The starting design was an 85-residue minibinder against a YjbR family protein from the Terrabacteria group.

Target: MSEHSKVTVDEAILAPVRAICLAYPEAIETETFGAPTFQVRSKNFAMLHQPEGRTAVWCKAPPGAQAAYVTSEPDRYYAPPYLGPKGWVAAWLDPERTPDWDEIAAIIDESYRLVAPKRLVARLDSE

Starting binder: SNEDVEELEKLMEKHPKVREKLYRKYGYYVDKEGNVLDENGKIMVSKDFDKLLALLLTILYITSKHGITAKELLEDFKKIEEESQ

Computed backbone of the complex, before any changes:
Amino acid sequence: MSEHSKVTVDEAILAPVRAICLAYPEAIETETFGAPTFQVRSKNFAMLHQPEGRTAVWCKAPPGAQAAYVTSEPDRYYAPPYLGPKGWVAAWLDPERTPDWDEIAAIIDESYRLVAPKRLVARLDSE
Amino acid sequence: SNEDVEELEKLMEKHPKVREKLYRKYGYYVDKEGNVLDENGKIMVSKDFDKLLALLLTILYITSKHGITAKELLEDFKKIEEESQ
Repeated sequence: MSEHSKVTVDEAILAPVRAICLAYPEAIETETFGAPTFQVRSKNFAMLHQPEGRTAVWCKAPPGAQAAYVTSEPDRYYAPPYLGPKGWVAAWLDPERTPDWDEIAAIIDESYRLVAPKRLVARLDSE
Repeated sequence: SNEDVEELEKLMEKHPKVREKLYRKYGYYVDKEGNVLDENGKIMVSKDFDKLLALLLTILYITSKHGITAKELLEDFKKIEEESQ
């Protein structure tokens, strides 16, 4: 049986990411080049990528935040190729690295707030 | 380099027919609605995607899958553009 183009994200990684991302208003899951991608109104706020067989989540970051994450914890965060100059940050999700899921959720929250319509963001703030 | 990606992105935006020829060289196809497909017809990037992000992700996946640099891909684009004149 041939496995020409399929890369499967570990459920131990995918399930927590789904739980965080799909809790947001109007968030949907789709695929980009076979990788799970989370969108609001056609804008990506989280994308799973597996460079070199390791899994990371790529998120949009506020000005200055990418540099702060990467400088302070370079073993956990990196500037993704090509999207890094556009303000995206990547967080490693390998279970062996014991990801800080509170920090991952905060990064996803910031990303959603940057790309979603202001009305949807306002709903989050009114909790 | 990031400068090569920025130049390629701008050229691809300005020259969509050359972009489509470049994609075909690397196993990707653009349908009449604007979706980017693989060789099996699976949609890799939907036409409804952010246009800039679609270009950058497609550049990323071509360079990664084929083990080439952004500079090499930019040179391929320019060669195809010259051959189209």

Every structure and effect described here came from computation, not experiment. The binder's third helix lay across a largely hydrophobic surface that included target F33, W58, Y82, L83 and W88. The loop before that helix paired with the backbone of target F33 and formed salt bridges to target E31 and K43, while the first helix leaned on target Y82, P85 and K86. Each variant was compared with the reference, the best design up to that point.

## Variant 1: D48H

Binder loop residue D48 only grazed target S42. The D48H variant was predicted to bind on par with the reference. Histidine made the same glancing contact, suggesting that the charge here mattered little. D48 was retained.

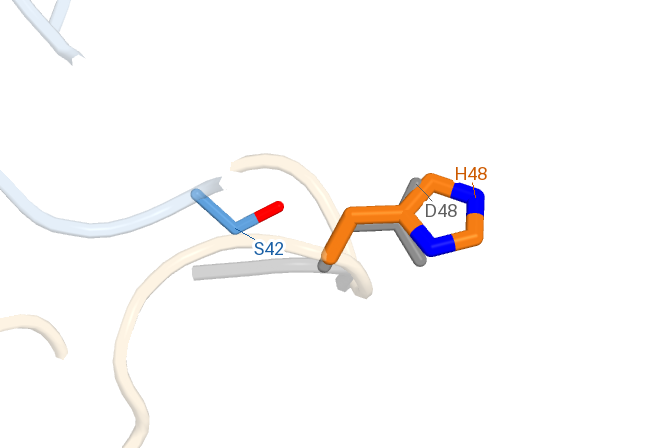
D48H beside target S42, with the old side chain in gray, the new one in orange and the target in blue. In every panel, a dashed line is a polar contact in that particular model; the text goes by what most predictions agree on, which may be fewer bonds.

## Variant 2: K42H

K42, in the same binder loop, formed a salt bridge with target E31. Against the reference, K42H lost heavily on predicted affinity and was dropped. The variant could not be placed reliably on the target, so its contacts were unknown. Histidine, shorter and mostly neutral, was probably a poor partner for the glutamate.

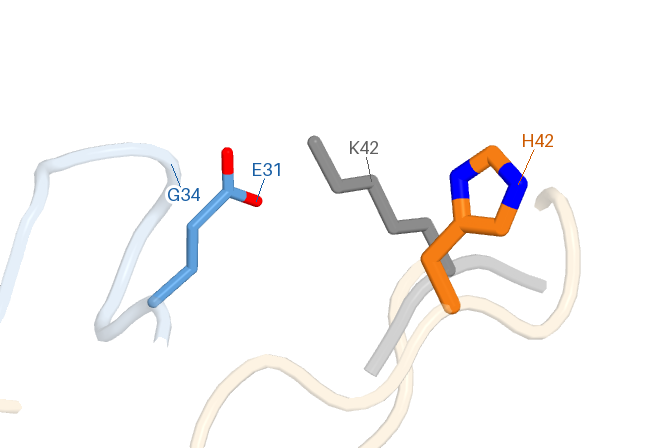
K42H with target E31 and G34.

## Variant 3: T63I

T63, in the binder's third helix, hydrogen-bonded to target Y82. The model suggested that T63I left affinity far lower than before, and no trustworthy bound arrangement emerged. Isoleucine keeps threonine's branching but replaces its hydroxyl with a larger nonpolar group, so losing the hydrogen bond was a plausible cause. T63 stayed.

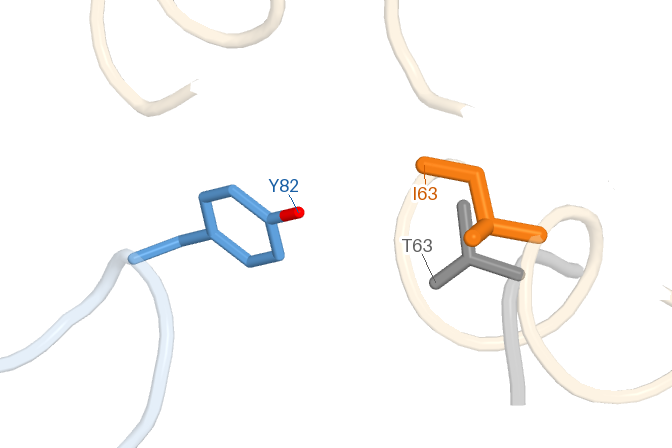
T63I with target Y82.

## Variant 4: V45M

Binder loop residue V45 rested against target F33. Introducing V45M was predicted to raise binding. Methionine also lay against F33, and its longer, flexible chain may have fitted the ring better. Elsewhere, binder D50 traded its salt bridge with target K43 for packing and gained a hydrogen bond to the target N44 backbone. Binder F49 and L53 lost contact with target Q39 and M47, respectively, so the effect may not have been purely local. V45M entered the reference.

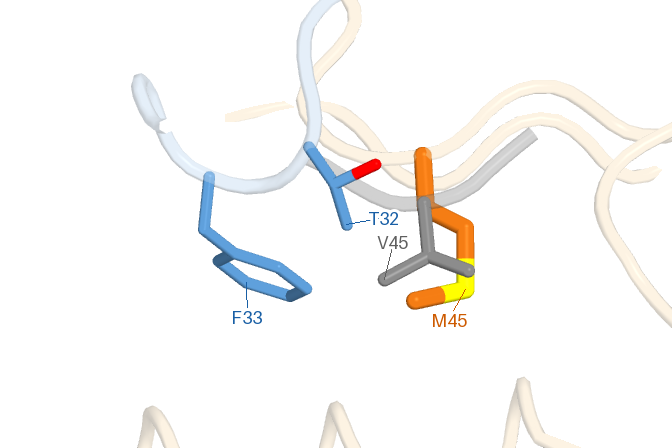
V45M with target T32 and F33.

## Variant 5: V5T

V5, in the binder's first helix, sat against target Y82. V5T probably impaired binding and was set aside. Threonine still touched the ring, but a hydroxyl in place of a methyl may have suited that nonpolar contact less well. Binder M45 gained contact with target T32, while hydrogen bonds from binder D50 to the target N44 backbone and from binder Y61 to target H49 disappeared.

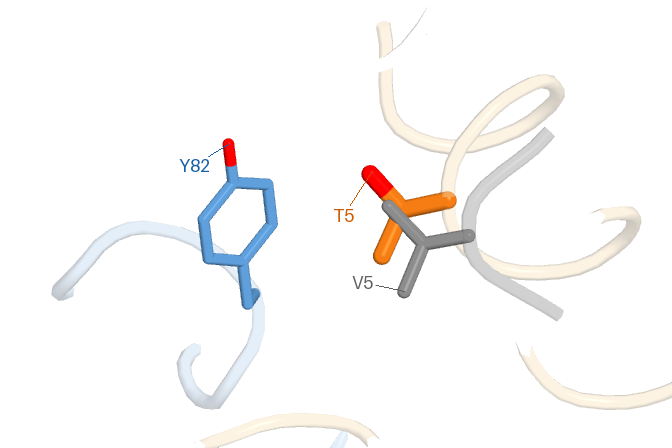
V5T with target Y82.

## Variant 6: N40V

Binder loop residue N40 scarcely reached target M1. The N40V variant was expected to bind about as well as the reference. Valine made no lasting target contact, consistent with a peripheral position, and a salt bridge between binder E9 and target K86 appeared without evident benefit. The edit was not kept.

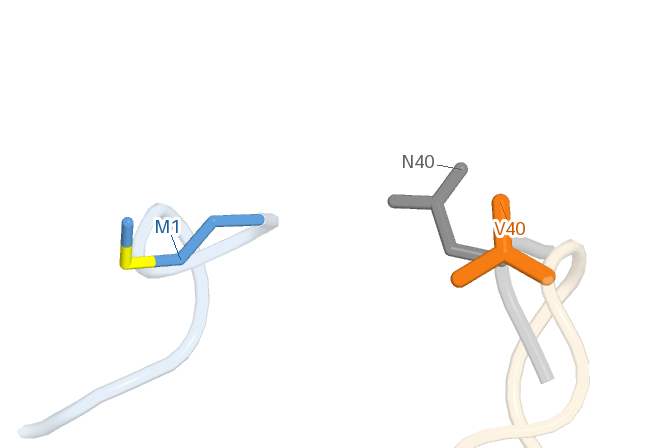
N40V with target M1.

## Variant 7: L52E

L52, just before the binder's third helix, brushed target K43. Against the reference, L52E won on computed affinity. Glutamate formed a salt bridge with K43, and binder D50 regained its own bridge to that lysine. An acid apparently made use of a positive charge that leucine could not pair with. The reference became V45M+L52E.

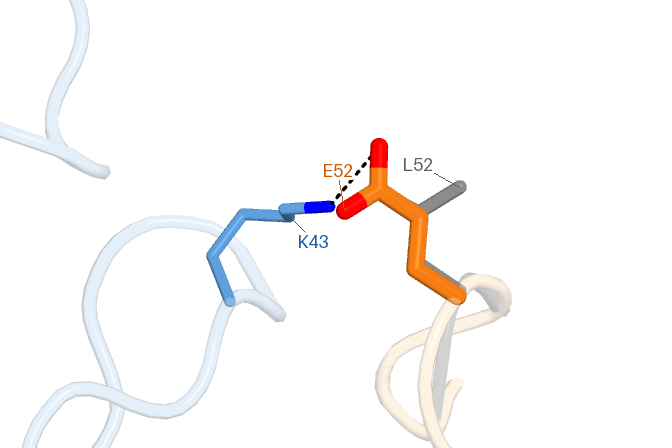
L52E with target K43.

## Variant 8: M44F

Binder loop residue M44 packed against target F33, and their backbones were hydrogen-bonded. The model suggested that M44F left affinity lower than before. Phenylalanine kept the packing but lost the backbone bond. Binder L57 gained contact with F33, but binder Y28 lost it, and the bridge from binder K42 to target E31 broke. The rigid ring may have pushed the loop out of position. M44 stayed.

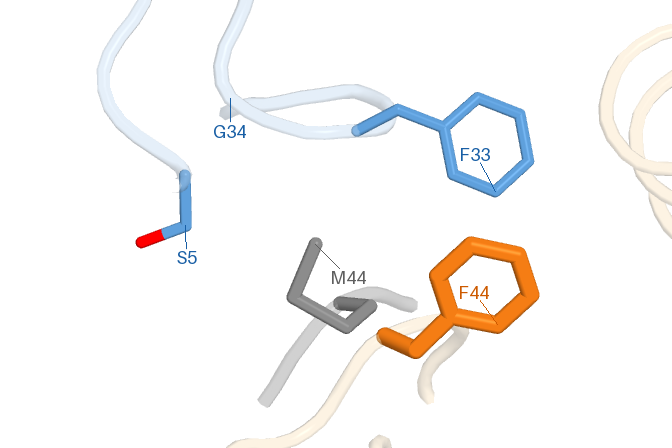
M44F with target S5, F33 and G34.

## Variant 9: L53Q

L53, in the binder's third helix, nestled against target N44 and W88. Introducing L53Q lowered predicted binding. Glutamine kept that packing and hydrogen-bonded to the side chain and backbone of N44. However, binder D50 lost its bond to that backbone, and binder E52 switched from target K43 to K86, among other shifts. The new polar contacts seemed to displace existing ones, and burying an amide may have carried a cost too. The edit was dropped.

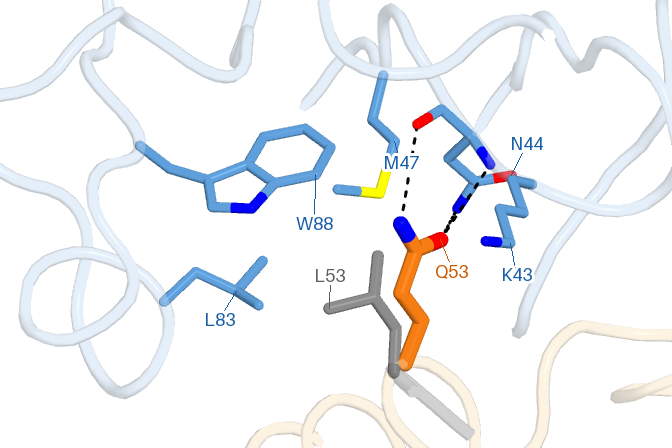
L53Q with target K43, N44, M47, L83 and W88.

## Variant 10: M44L

Binder M44, which held target F33 through both backbone and side chain, was changed to leucine. M44L probably made no difference to binding. Leucine preserved the backbone hydrogen bond and the packing, suggesting that an aliphatic chain of similar size fitted where phenylalanine had not. The reference kept methionine.

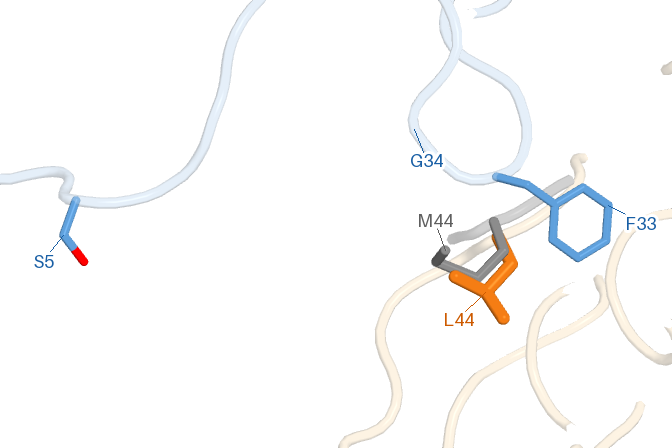
M44L with target S5, F33 and G34.

## Variant 11: L56F

L56, in the binder's third helix, contacted target Y82, L83 and K86. The L56F variant was predicted to bind more weakly than the reference. Phenylalanine reached target W58 and left K86, while binder L57 came off target L83 and binder I59 came off target Y82. Binder N2 and E9 moved onto Y82. The larger ring probably disturbed how the third helix was seated, and L56 was retained.

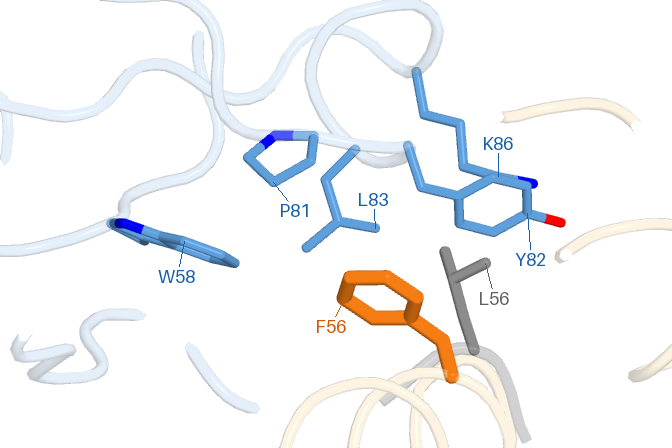
L56F with target W58, P81, Y82, L83 and K86.

## Variant 12: L53Y

Binder L53, lying against target N44 and W88, was replaced with tyrosine. Against the reference, L53Y lost on modelled affinity. Tyrosine contacted target L83, K86 and W88 and hydrogen-bonded to W88, but it left N44, and the bridge from binder E52 to target K43 disappeared. As with glutamine, new hydrogen bonding apparently failed to repay the disruption nearby. The edit was discarded.

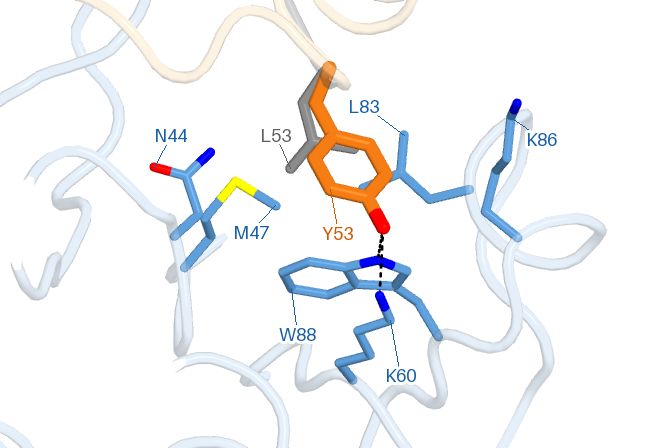
L53Y with target N44, L83, K86 and W88.

## Variant 13: D50T

Binder loop residue D50 lay against target K43, formed a salt bridge with it and hydrogen-bonded to the target N44 backbone. Its own backbone paired with that of target S42. The model suggested that D50T reduced affinity. Threonine kept the S42 bond and touched S42 and K43, but the N44 bond and salt bridge were gone, as was binder E52's bridge to K43. The carboxylate seemed to organize this polar patch, and D50 stayed.

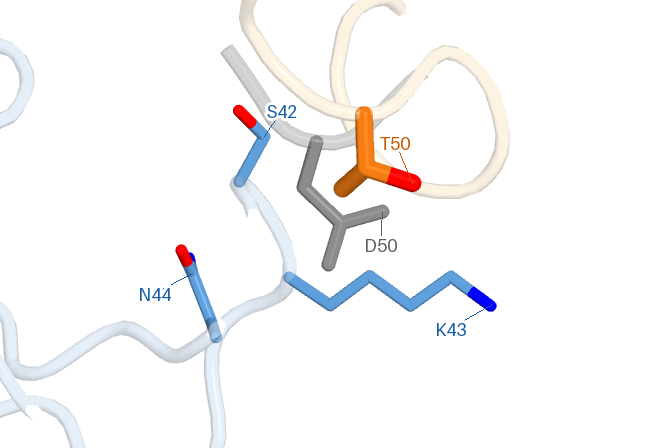
D50T with target S42, K43 and N44.

## Variant 14: F49N

Binder loop residue F49 leaned on target T32 and N44. Introducing F49N was predicted to raise binding. Asparagine only skimmed target Q39 and S42, while binder L57 gained contact with target T32 and binder L56 lost contact with target Y82. These contacts did not clearly explain the gain, though removing a bulky ring from polar surroundings may have let the helix settle. The reference became V45M+F49N+L52E.

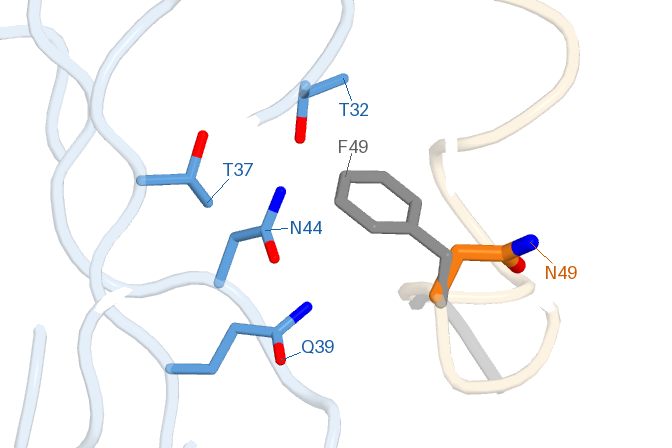
F49N with target T32, T37, Q39 and N44.

## Variant 15: L53I

In this reference, binder L53 touched target N44, L83 and W88. L53I probably left binding unchanged. Isoleucine met the same partners, and binder E52 gained a salt bridge with target K60. Taken with the glutamine and tyrosine variants, this suggested a site suited to a medium-sized aliphatic chain, with either branching pattern. Leucine was retained.

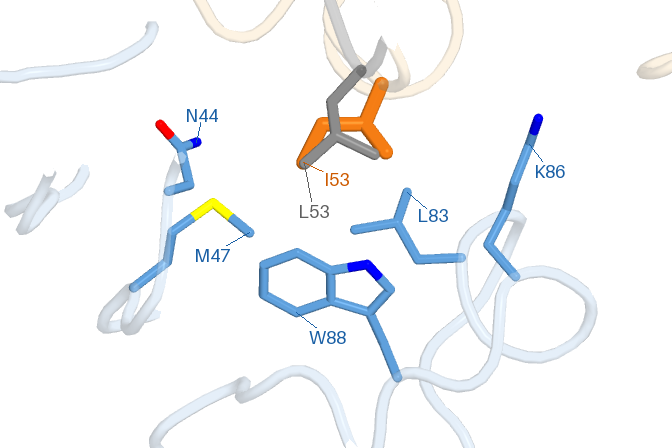
L53I with target N44, M47, L83, K86 and W88.

## Variant 16: D50L

Binder D50 sat against target K43 and N44, bridging to the lysine and hydrogen-bonding to the asparagine's backbone. The D50L variant was expected to bind far more weakly than the reference. Leucine touched K43 and made a backbone bond to target S42, but aspartate's polar contacts were lost, along with binder E52's bridge to K43. New contacts from binder M45 to target T32 and binder N49 to target Q39 apparently could not make up for a nonpolar group in this charged patch. D50 stayed.

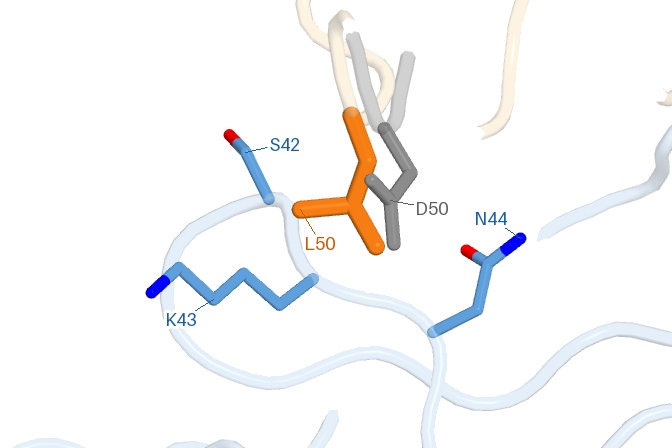
D50L with target S42, K43 and N44.

## Variant 17: Y61D

Y61, in the binder's third helix, rested on target F33. Against the reference, Y61D tied on predicted affinity. Aspartate still touched F33, and binder M45 replaced binder L57 against target T32. The tyrosine ring seemed dispensable, perhaps because other binder residues already surrounded F33. The edit was not carried forward.

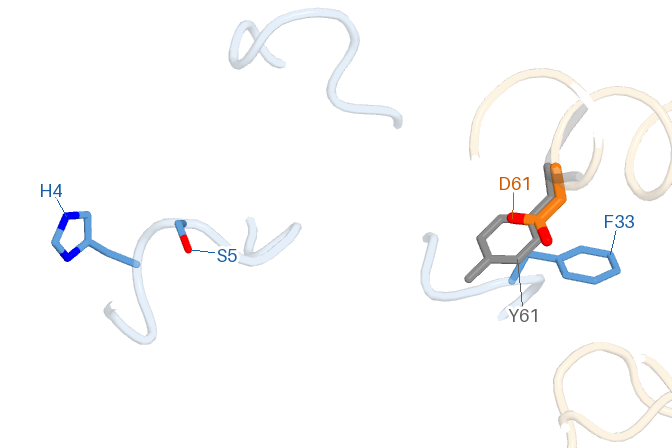
Y61D with target H4, S5 and F33.

## The resulting design

The best design was V45M+F49N+L52E. It was predicted to bind far better than the start, and its interface was modelled with confidence.

Final binder: SNEDVEELEKLMEKHPKVREKLYRKYGYYVDKEGNVLDENGKIMMSKDNDKELALLLTILYITSKHGITAKELLEDFKKIEEESQ

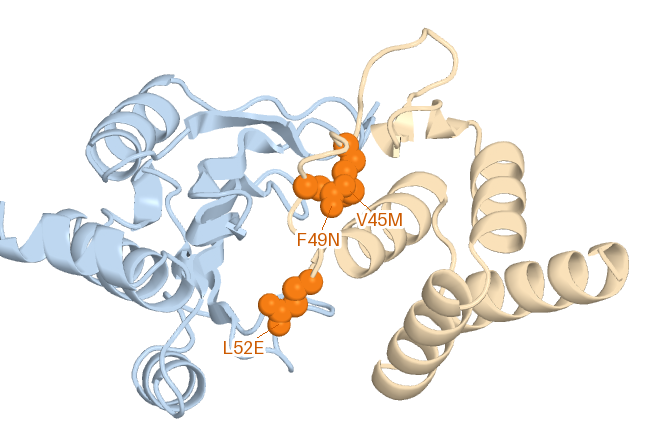
The final complex, with the target in pale blue, the binder in pale orange and the side chains that differ from the start as orange spheres.

The predictions favored medium-sized aliphatic side chains against the target surface around Y82, L83 and W88: leucine or isoleucine at binder position 53, leucine at 56 and valine at 5. Binder L57, I59 and L60 completed that face but were not varied. At its edge, threonine was preferred at binder position 63, probably for its hydrogen bond to target Y82.

Around target F33, the preference was for methionine at binder position 45 and methionine or leucine at 44, with the backbone hydrogen bond intact. Lysine was strongly favored over histidine at binder position 42, although its bridge to target E31 was not among the final contacts. At target K43 and N44, the predictions favored the acidic binder pair D50 and E52, with asparagine in place of phenylalanine at 49. Binder positions 40, 48 and 61 tolerated the edits tried.

The changes to avoid, by these predictions, were aromatic rings at binder positions 44, 53 and 56, polar replacements at 5 and 53, and above all the loss of the charged or hydrogen-bonding groups at 42, 50 and 63.